User: What surface does this antibody Fv cover on its target, a DUF721 domain-containing protein from Gammaproteobacteria?

Target: MSNNKPKSLSELLSSPKSQIGQLAARARAKVALTDHIRKGLAPDLAAELINCTLQDDGTLVIRASSPEWATRLRFDSERLLELGRQRHPGATQVKVKVAHPGY

Starting design: VH: EVQLVQSGGGLVQPGRSLRLSCTASGFNFSYSIFSWVRQAPGKGLEWVGFIGYKQDGGTTEYAASVKGRFTISRDDSKSIAYLQMNSLKTEDTAVYYCTRVRSDAPYWGQGTLVTVSS VL: DVVMTQSPLSLPVTPGEPASISCRSSQSYLGSSSPNFMDWYLQKPGQSPQLLIYLASNRASGVPDRFSGSGSGTDFTLKISRVEAEDVGVYYCMQLGPSQPFTFGPGTKVDIK

The two are predicted to dock like this:
């Protein structure tokens, strides 16, 4: 049997079992969650929402571009949690933080 | 659907205390921020303070005119927000509104009149 | 403290004609334009205030498209393209800020003339 050809980089990045594939899957999930939540907000709010992550304890963390935008996004905490739960029904709370440079 | 029903107003003498209640229904109370705004007769709107939800620390902020005299609280099990007003002054005479804070669709209660006079 | 001004304070209007209300905040934001955290409210006679415009230019749910908001920095404008009789009341601008979350302007009373 002669099916021992090496996997391509694309095949490796798509594999959920490789260490590189697992890292790529986590990055894609973070982008997908952030995009989903942004689409449910007014454009001005969406533009200042930098990223979203779900913590193991069920906390949806929303990161804003500035302290002022974090304050404004907190006004919509109920909506933010609702949007997050559409992707991750296990989300139980929301916290809004200012994004740190490089995060 | 969304409702904020206010109660607890009335006539009180200066120096006395009064507690206003804001009973909520039709939305997720535990993830909502509440604000109080007042309007003296014939005057404009003045912000009084707000309370965040407990999972985000339950922080309160107050306008300088009421800080130290007024306390905002919430009872999530009963879906009620409160405004405790101590050391009332005649200048506190106003219609008091509770509000559910939201960027595109805030909701305002019907208002409760508080009259502070001798 | 933030000081808000509105102009005019009283605005008699004829139905069918346009109207414009200005709002100015005393606060400026160093290093960039001030955030456009200016909201507009209408209080009709005997009613609670209702949101018209949020974040300077977004109409709240159910608000007719004859209402529009614009501006940035410290200067903001509410326009009504064709005033209707139901538009009477007092219009307030409101700024959200970090140290005092809600600062209202003095109000502009709009009446039919």
């Amino acid at each position: 049997m002669s099916n021992n050809k090496p996997k391509s980089l694309s095949e490796l990045l798509s594999s959920p079992k490789s260490q590189i594939g697992q890292l790529a899957a986590r990055a894609r999930a973070k982008v997908a969650l952030t995009d989903h939540i942004r689409k449910g907000l007014a454009p001005d709010l969406a533009a200042e929402l930098i990223n979203c992550t779900l913590q193991d304890d069920g906390t949806l963390v929303i990161r804003a571009s500035s302290p002022e935008w974090a304050t404004r996004l907190r006004f919509d905490s109920e909506r933010l949690l609702e949007l997050g739960r559409q992707r991750h029904p296990g989300a139980t709370q929301v916290k809004v933080k200012v994004a740190h440079p490089g995060y | 659907e969304v409702q904020l029903v206010q109660s607890g107003g009335g006539l009180v003498q200066p120096g006395r205390s009064l507690r206003l209640s804001c009973t909520a229904s039709g939305f997720n109370f535990s993830y909502s921020i509440f604000s109080w705004v007042r309007q003296a007769p014939g005057k404009g709107l003045e912000w009084v303070g707000f309370i965040g939800y407990k999972q985000d620390g339950g922080t309160t902020e107050y306008a300088a005119s009421v800080k130290g005299r007024f306390t905002i609280s919430r009872d999530d099990s009963k879906s009620i927000a409160y405004l405790q007003m101590n050391s009332l002054k005649t200048e506190d005479t106003a219609v008091y509104y509770c509000t559910r804070v939201r960027s595109d669709a805030p909701y305002w209660g019907q208002g409760t009149l508080v009259t502070v006079s001798s | 403290d933030v000081v808000m001004t509105q102009s005019p304070l009283s605005l008699p209007v004829t139905p069918g004609e346009p109207a414009s209300i200005s709002c100015r905040s005393s606060q400026s934001y160093l290093g960039s334009s001030s955030p456009n955290f200016m909201d507009w409210y209408l209080q009709k006679p005997g009613q609670s205030p209702q949101l018209l415009i949020y974040l300077a230019s977004n109409r709240a749910s159910g608000v007719p498209d004859r209402f529009s908001g614009s501006g940035s920095g410290t200067d903001f404008t509410l326009k009504i393209s064709r005033v209707e009789a139901e538009d009477v009341g007092v219009y307030y601008c409101m700024q959200l800020g970090p140290s005092q979350p809600f600062t209202f302007g003095p109000g502009t009373k709009v009446d039919i003339k």

Reply: A mostly helical patch. VH covers the stretch from Arg74 to Leu81 and an adjacent strand around Val94. VL covers Asp44, Glu68, Trp69 and Arg72, and both chains meet Phe75. Numbering runs sequentially along each chain. All structures and binding outcomes here are computed, not measured.

User: In the first trial, rate VH serine 103 to lysine as positive, negative or null for predicted affinity.

Reply: Strongly negative, most likely. Ser103, in CDR-H3, hydrogen-bonds to the target's Asp76 through both backbone and side chain. With lysine, no reliable pose emerges. Its charge complements aspartate, but the spot probably needs something short.

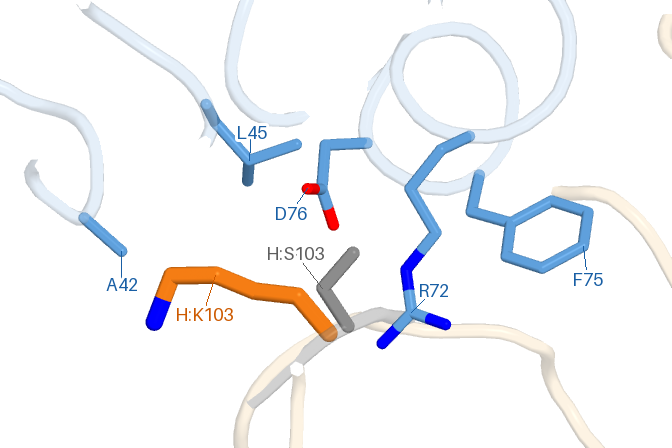
VH serine 103 to lysine, overlaid on the earlier pose near target Phe75 and Asp76, with the old side chain gray, the new orange and target residues blue. Each close-up shows one of several predicted models, with close polar atoms joined by dashes; the text goes by what most predictions agree on, which may be fewer bonds.

User: Does VH arginine 102 to phenylalanine leave binding unchanged?

Reply: No, predicted binding drops sharply. Arg102, also in CDR-H3, sits near the target's Arg79, which looks like repulsion. Yet the neutral ring leaves the complex without a dependable pose, so arginine may supply something that outweighs it.

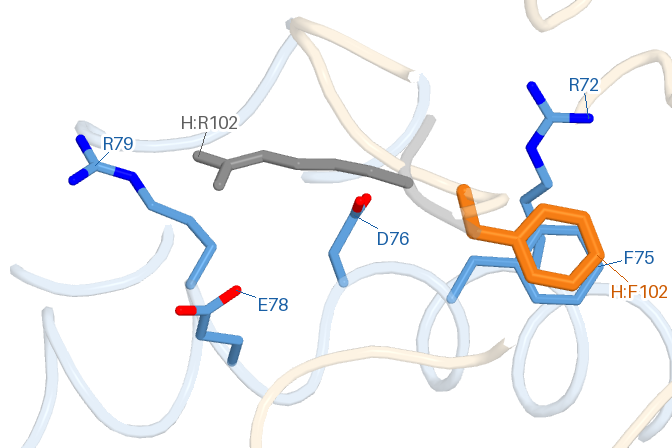
VH arginine 102 to phenylalanine, overlaid on the earlier pose near target Asp76 and Arg79.

User: Describe the predicted binding consequence of VH serine 32 to glycine.

Reply: None. Ser32, in CDR-H1, only grazes the target's Glu78, and glycine makes no lasting contact. VH Asn28 and Tyr31 lose some contact with Glu78, and VH Tyr53 stops packing against target Val94, without evident cost. The starting design remains the running best.

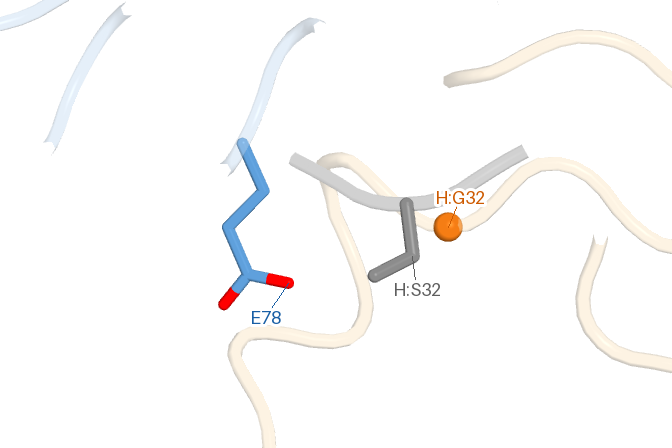
VH serine 32 to glycine, with target Glu78.

User: How does VH arginine 102 to proline rate for predicted affinity?

Reply: Strongly negative, most likely. The charge near target Arg79 goes, but the model cannot place the binder with confidence. Proline may distort the loop, though phenylalanine's result suggests that losing arginine is itself costly.

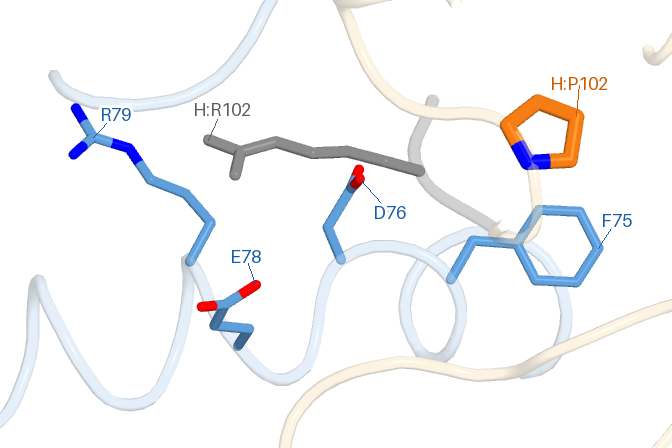
VH arginine 102 to proline, overlaid on the earlier pose near target Asp76 and Arg79.

User: Does binding stay the same with VL aspartate 39 to leucine?

Reply: No, it is predicted to fall steeply. Asp39, in CDR-L1, forms a salt bridge with the target's Arg72. Leucine gives no trustworthy pose, plausibly because it leaves that charge unpartnered within the interface.

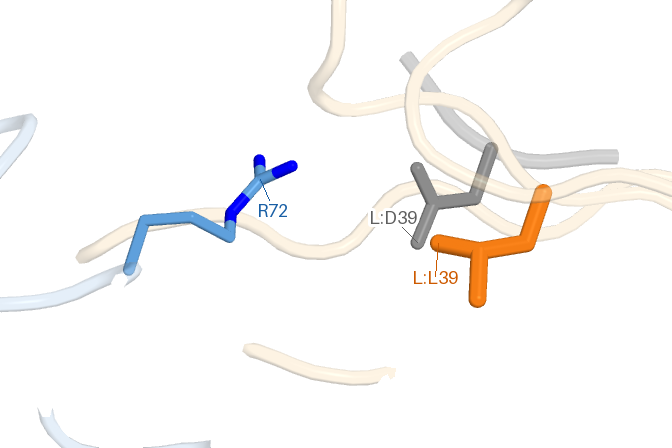
VL aspartate 39 to leucine, with target Arg72.

User: What is predicted for VH arginine 102 to tyrosine?

Reply: Decline. It is milder than with phenylalanine or proline, but the pose is again uncertain. A polar ring apparently cannot replace arginine beside target Arg79 either. The running best is still the starting design.

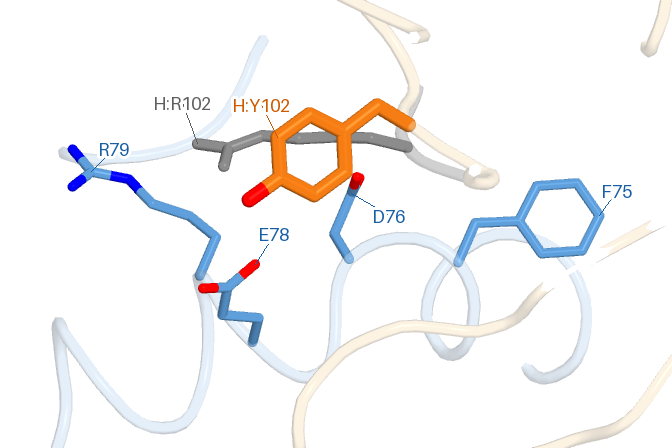
VH arginine 102 to tyrosine, overlaid on the earlier pose near target Asp76 and Arg79.

User: Rate VL asparagine 36 to lysine for predicted affinity.

Reply: Positive, most likely. Asn36, in CDR-L1, just brushes the target's Asp44. Lysine, longer and positively charged, forms a salt bridge with it, which probably explains the gain. This becomes the running best.

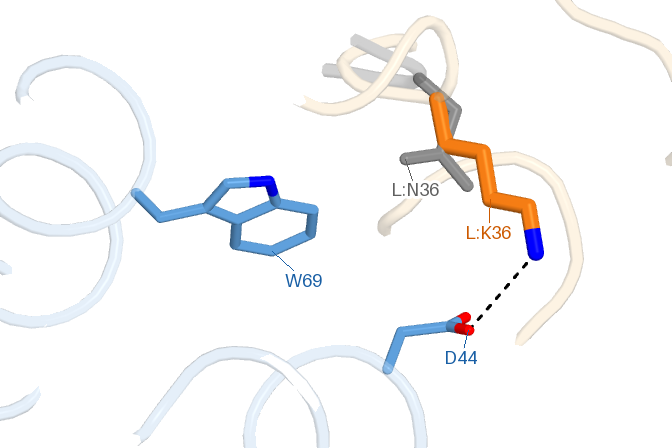
VL asparagine 36 to lysine, with target Asp44 and Trp69.

User: Does VH valine 101 to methionine leave binding unchanged?

Reply: No, predicted binding goes up. Both residues lie against the target's Phe75 from CDR-H3. The partner is the same, so I can only infer that the longer, flexible methionine fits the ring more snugly. It joins VL Lys36 in the running best.

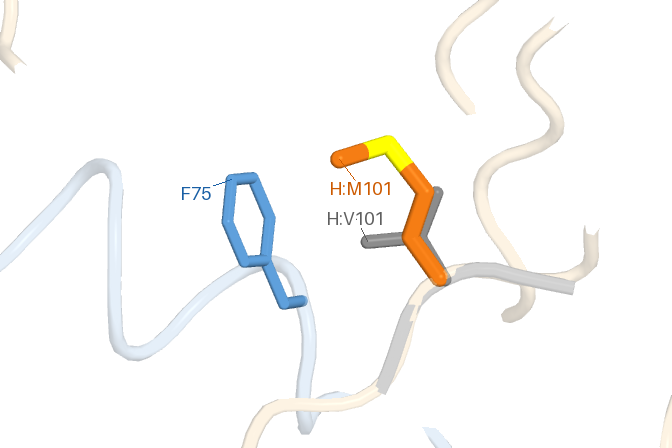
VH valine 101 to methionine, with target Phe75.

User: Give a verdict on the predicted effect of VL glycine 31 to lysine.

Reply: None. Gly31, in CDR-L1, makes glancing contact with the target's Glu68, and lysine finds no stable partner. A nearby opposite charge seems to offer little unless the side chains meet. Glycine stays.

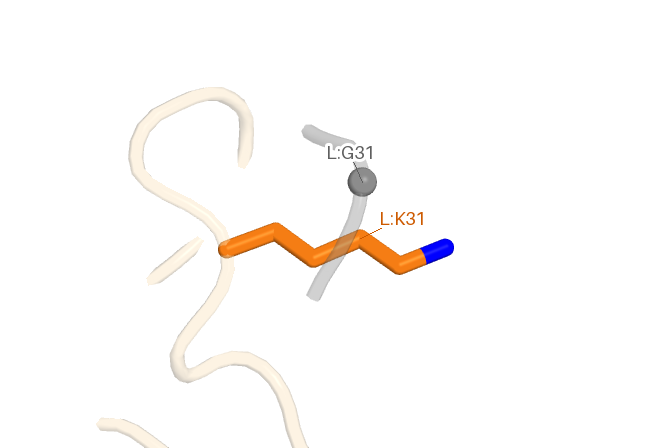
VL glycine 31 to lysine, with the old binder overlaid on the new pose and no target residue close enough to draw.

User: Is VL phenylalanine 37 to leucine positive, negative or null for predicted affinity?

Reply: Strongly negative, most likely. Phe37, in CDR-L1, rests against the target's Glu68, Trp69 and Arg72. Leucine touches the same residues, and VH Ser103 even gains a backbone hydrogen bond to Arg72. The contacts don't explain the drop, and phenylalanine stays.

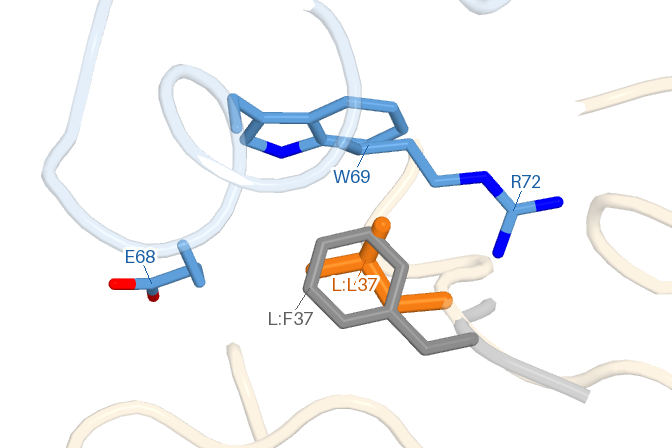
VL phenylalanine 37 to leucine, with target Glu68, Trp69 and Arg72.

User: Is binding unchanged by VH arginine 102 to lysine?

Reply: No, predicted binding goes down. In the running best, Arg102 packs against the target's Arg79 despite their like charges. Lysine loses that contact and only skims target Phe75 and Asp76. Charge alone is therefore insufficient. Arginine's reach and flat guanidinium group may be what all these replacements lack, so it stays.

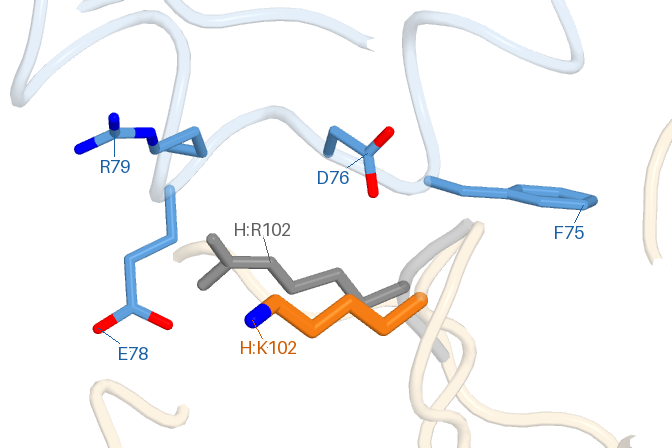
VH arginine 102 to lysine, with target Phe75, Asp76, Glu78 and Arg79.

User: Sum up the prediction for VH tyrosine 31 to valine.

Reply: Improvement. Tyr31, in CDR-H1, lies against the target's Glu78, Leu81, Gln93 and Val94, with a backbone hydrogen bond to Glu78. Valine keeps only the packing on Glu78 and Leu81. Those losses don't account for a gain, though a compact side chain may let the loop settle better. VH Phe27 also touches Glu78 in this design, the new running best.

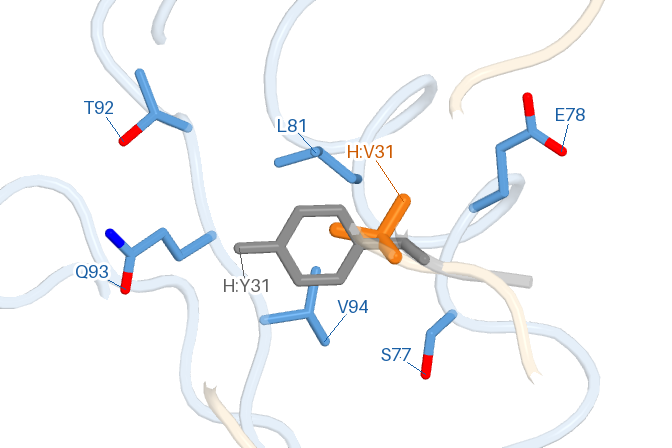
VH tyrosine 31 to valine, with target Glu78, Leu81, Gln93 and Val94.

User: On that background, how does VL phenylalanine 37 to leucine rate for predicted affinity?

Reply: Null, most likely. Phe37 here touches target Glu68 and Trp69. Leucine reaches Arg72 as well, while VH Phe27 loses Glu78. The earlier trial of this substitution differs only in having VH Tyr31, so its effect may depend on the rest of the interface, or reflect uncertainty in the prediction. Phenylalanine is kept.

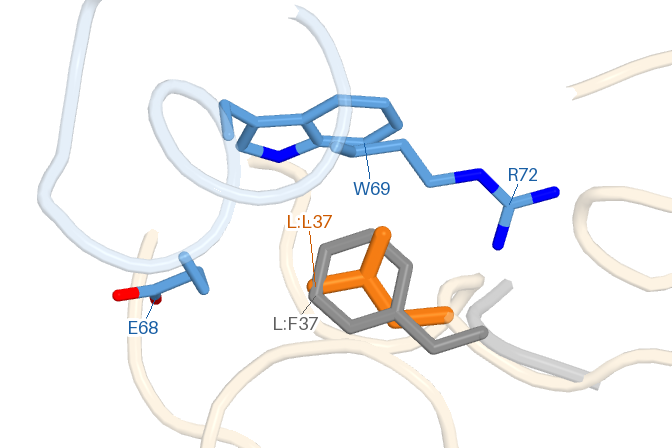
VL phenylalanine 37 to leucine, with target Glu68, Trp69 and Arg72.

User: Does VH isoleucine 33 to valine leave binding unchanged?

Reply: Yes, essentially unchanged in the prediction. Ile33, beside the target's Arg74 and Phe75, packs against both. The shorter valine keeps only Phe75, suggesting that the Arg74 contact adds little. Isoleucine remains.

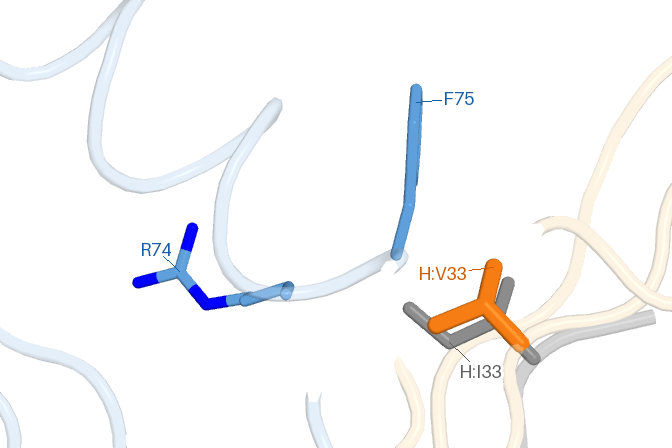
VH isoleucine 33 to valine, with target Arg74 and Phe75.

User: What verdict describes the predicted effect of VH tyrosine 53 to serine?

Reply: Decline. Tyr53, in CDR-H2, packs against the target's Ser77 and Val94, hydrogen-bonding to Ser77 and to the Val94 backbone. Serine holds no consistent contact, presumably because it is too short. VH Gln55 picks up a bond to that backbone and VH Val31 shifts from Leu81 to Ser77, but these apparently don't compensate. Tyrosine stays.

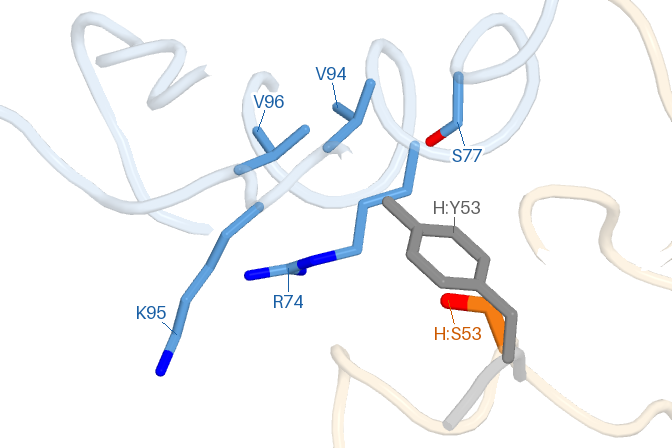
VH tyrosine 53 to serine, with target Ser77 and Val94.

User: Which design comes out best overall?

Reply: The one combining VL asparagine 36 to lysine, VH valine 101 to methionine and VH tyrosine 31 to valine. It is predicted to bind far better than the start, with a confidently modelled interface.

Final design: VH: EVQLVQSGGGLVQPGRSLRLSCTASGFNFSVSIFSWVRQAPGKGLEWVGFIGYKQDGGTTEYAASVKGRFTISRDDSKSIAYLQMNSLKTEDTAVYYCTRMRSDAPYWGQGTLVTVSS VL: DVVMTQSPLSLPVTPGEPASISCRSSQSYLGSSSPKFMDWYLQKPGQSPQLLIYLASNRASGVPDRFSGSGSGTDFTLKISRVEAEDVGVYYCMQLGPSQPFTFGPGTKVDIK

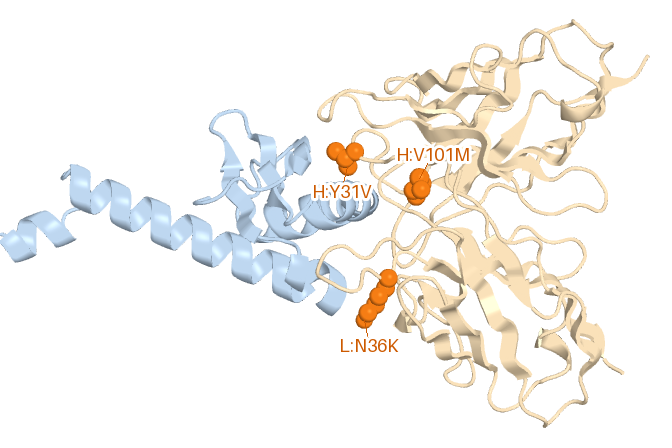
The whole final complex, with the target pale blue, the binder pale orange and side chains that differ from the start as orange spheres.

User: What does this target want from a binder?

Reply: The predictions favor well-placed charge partners: aspartate at VL 39 for target Arg72, and lysine at VL 36 for Asp44. VH Asp56 and Arg100 also pair with target Arg74 and Glu78, though no trial tests them.

They favor hydrophobic cover on target Phe75, with methionine at VH 101 and either isoleucine or valine at VH 33. VH 31 prefers compact valine to tyrosine against Glu78 and Leu81. VH 53 suits tyrosine, which spans Ser77 and Val94, and VH 103 suits a small serine bonded to Asp76. Phenylalanine is the safer choice at VL 37, against Glu68 and Trp69.

The predictions argue against lysine at VH 103, leucine at VL 39 and serine at VH 53. They also favor keeping VH Arg102, since every replacement tried fares worse, despite its apparent charge clash with the target's Arg79.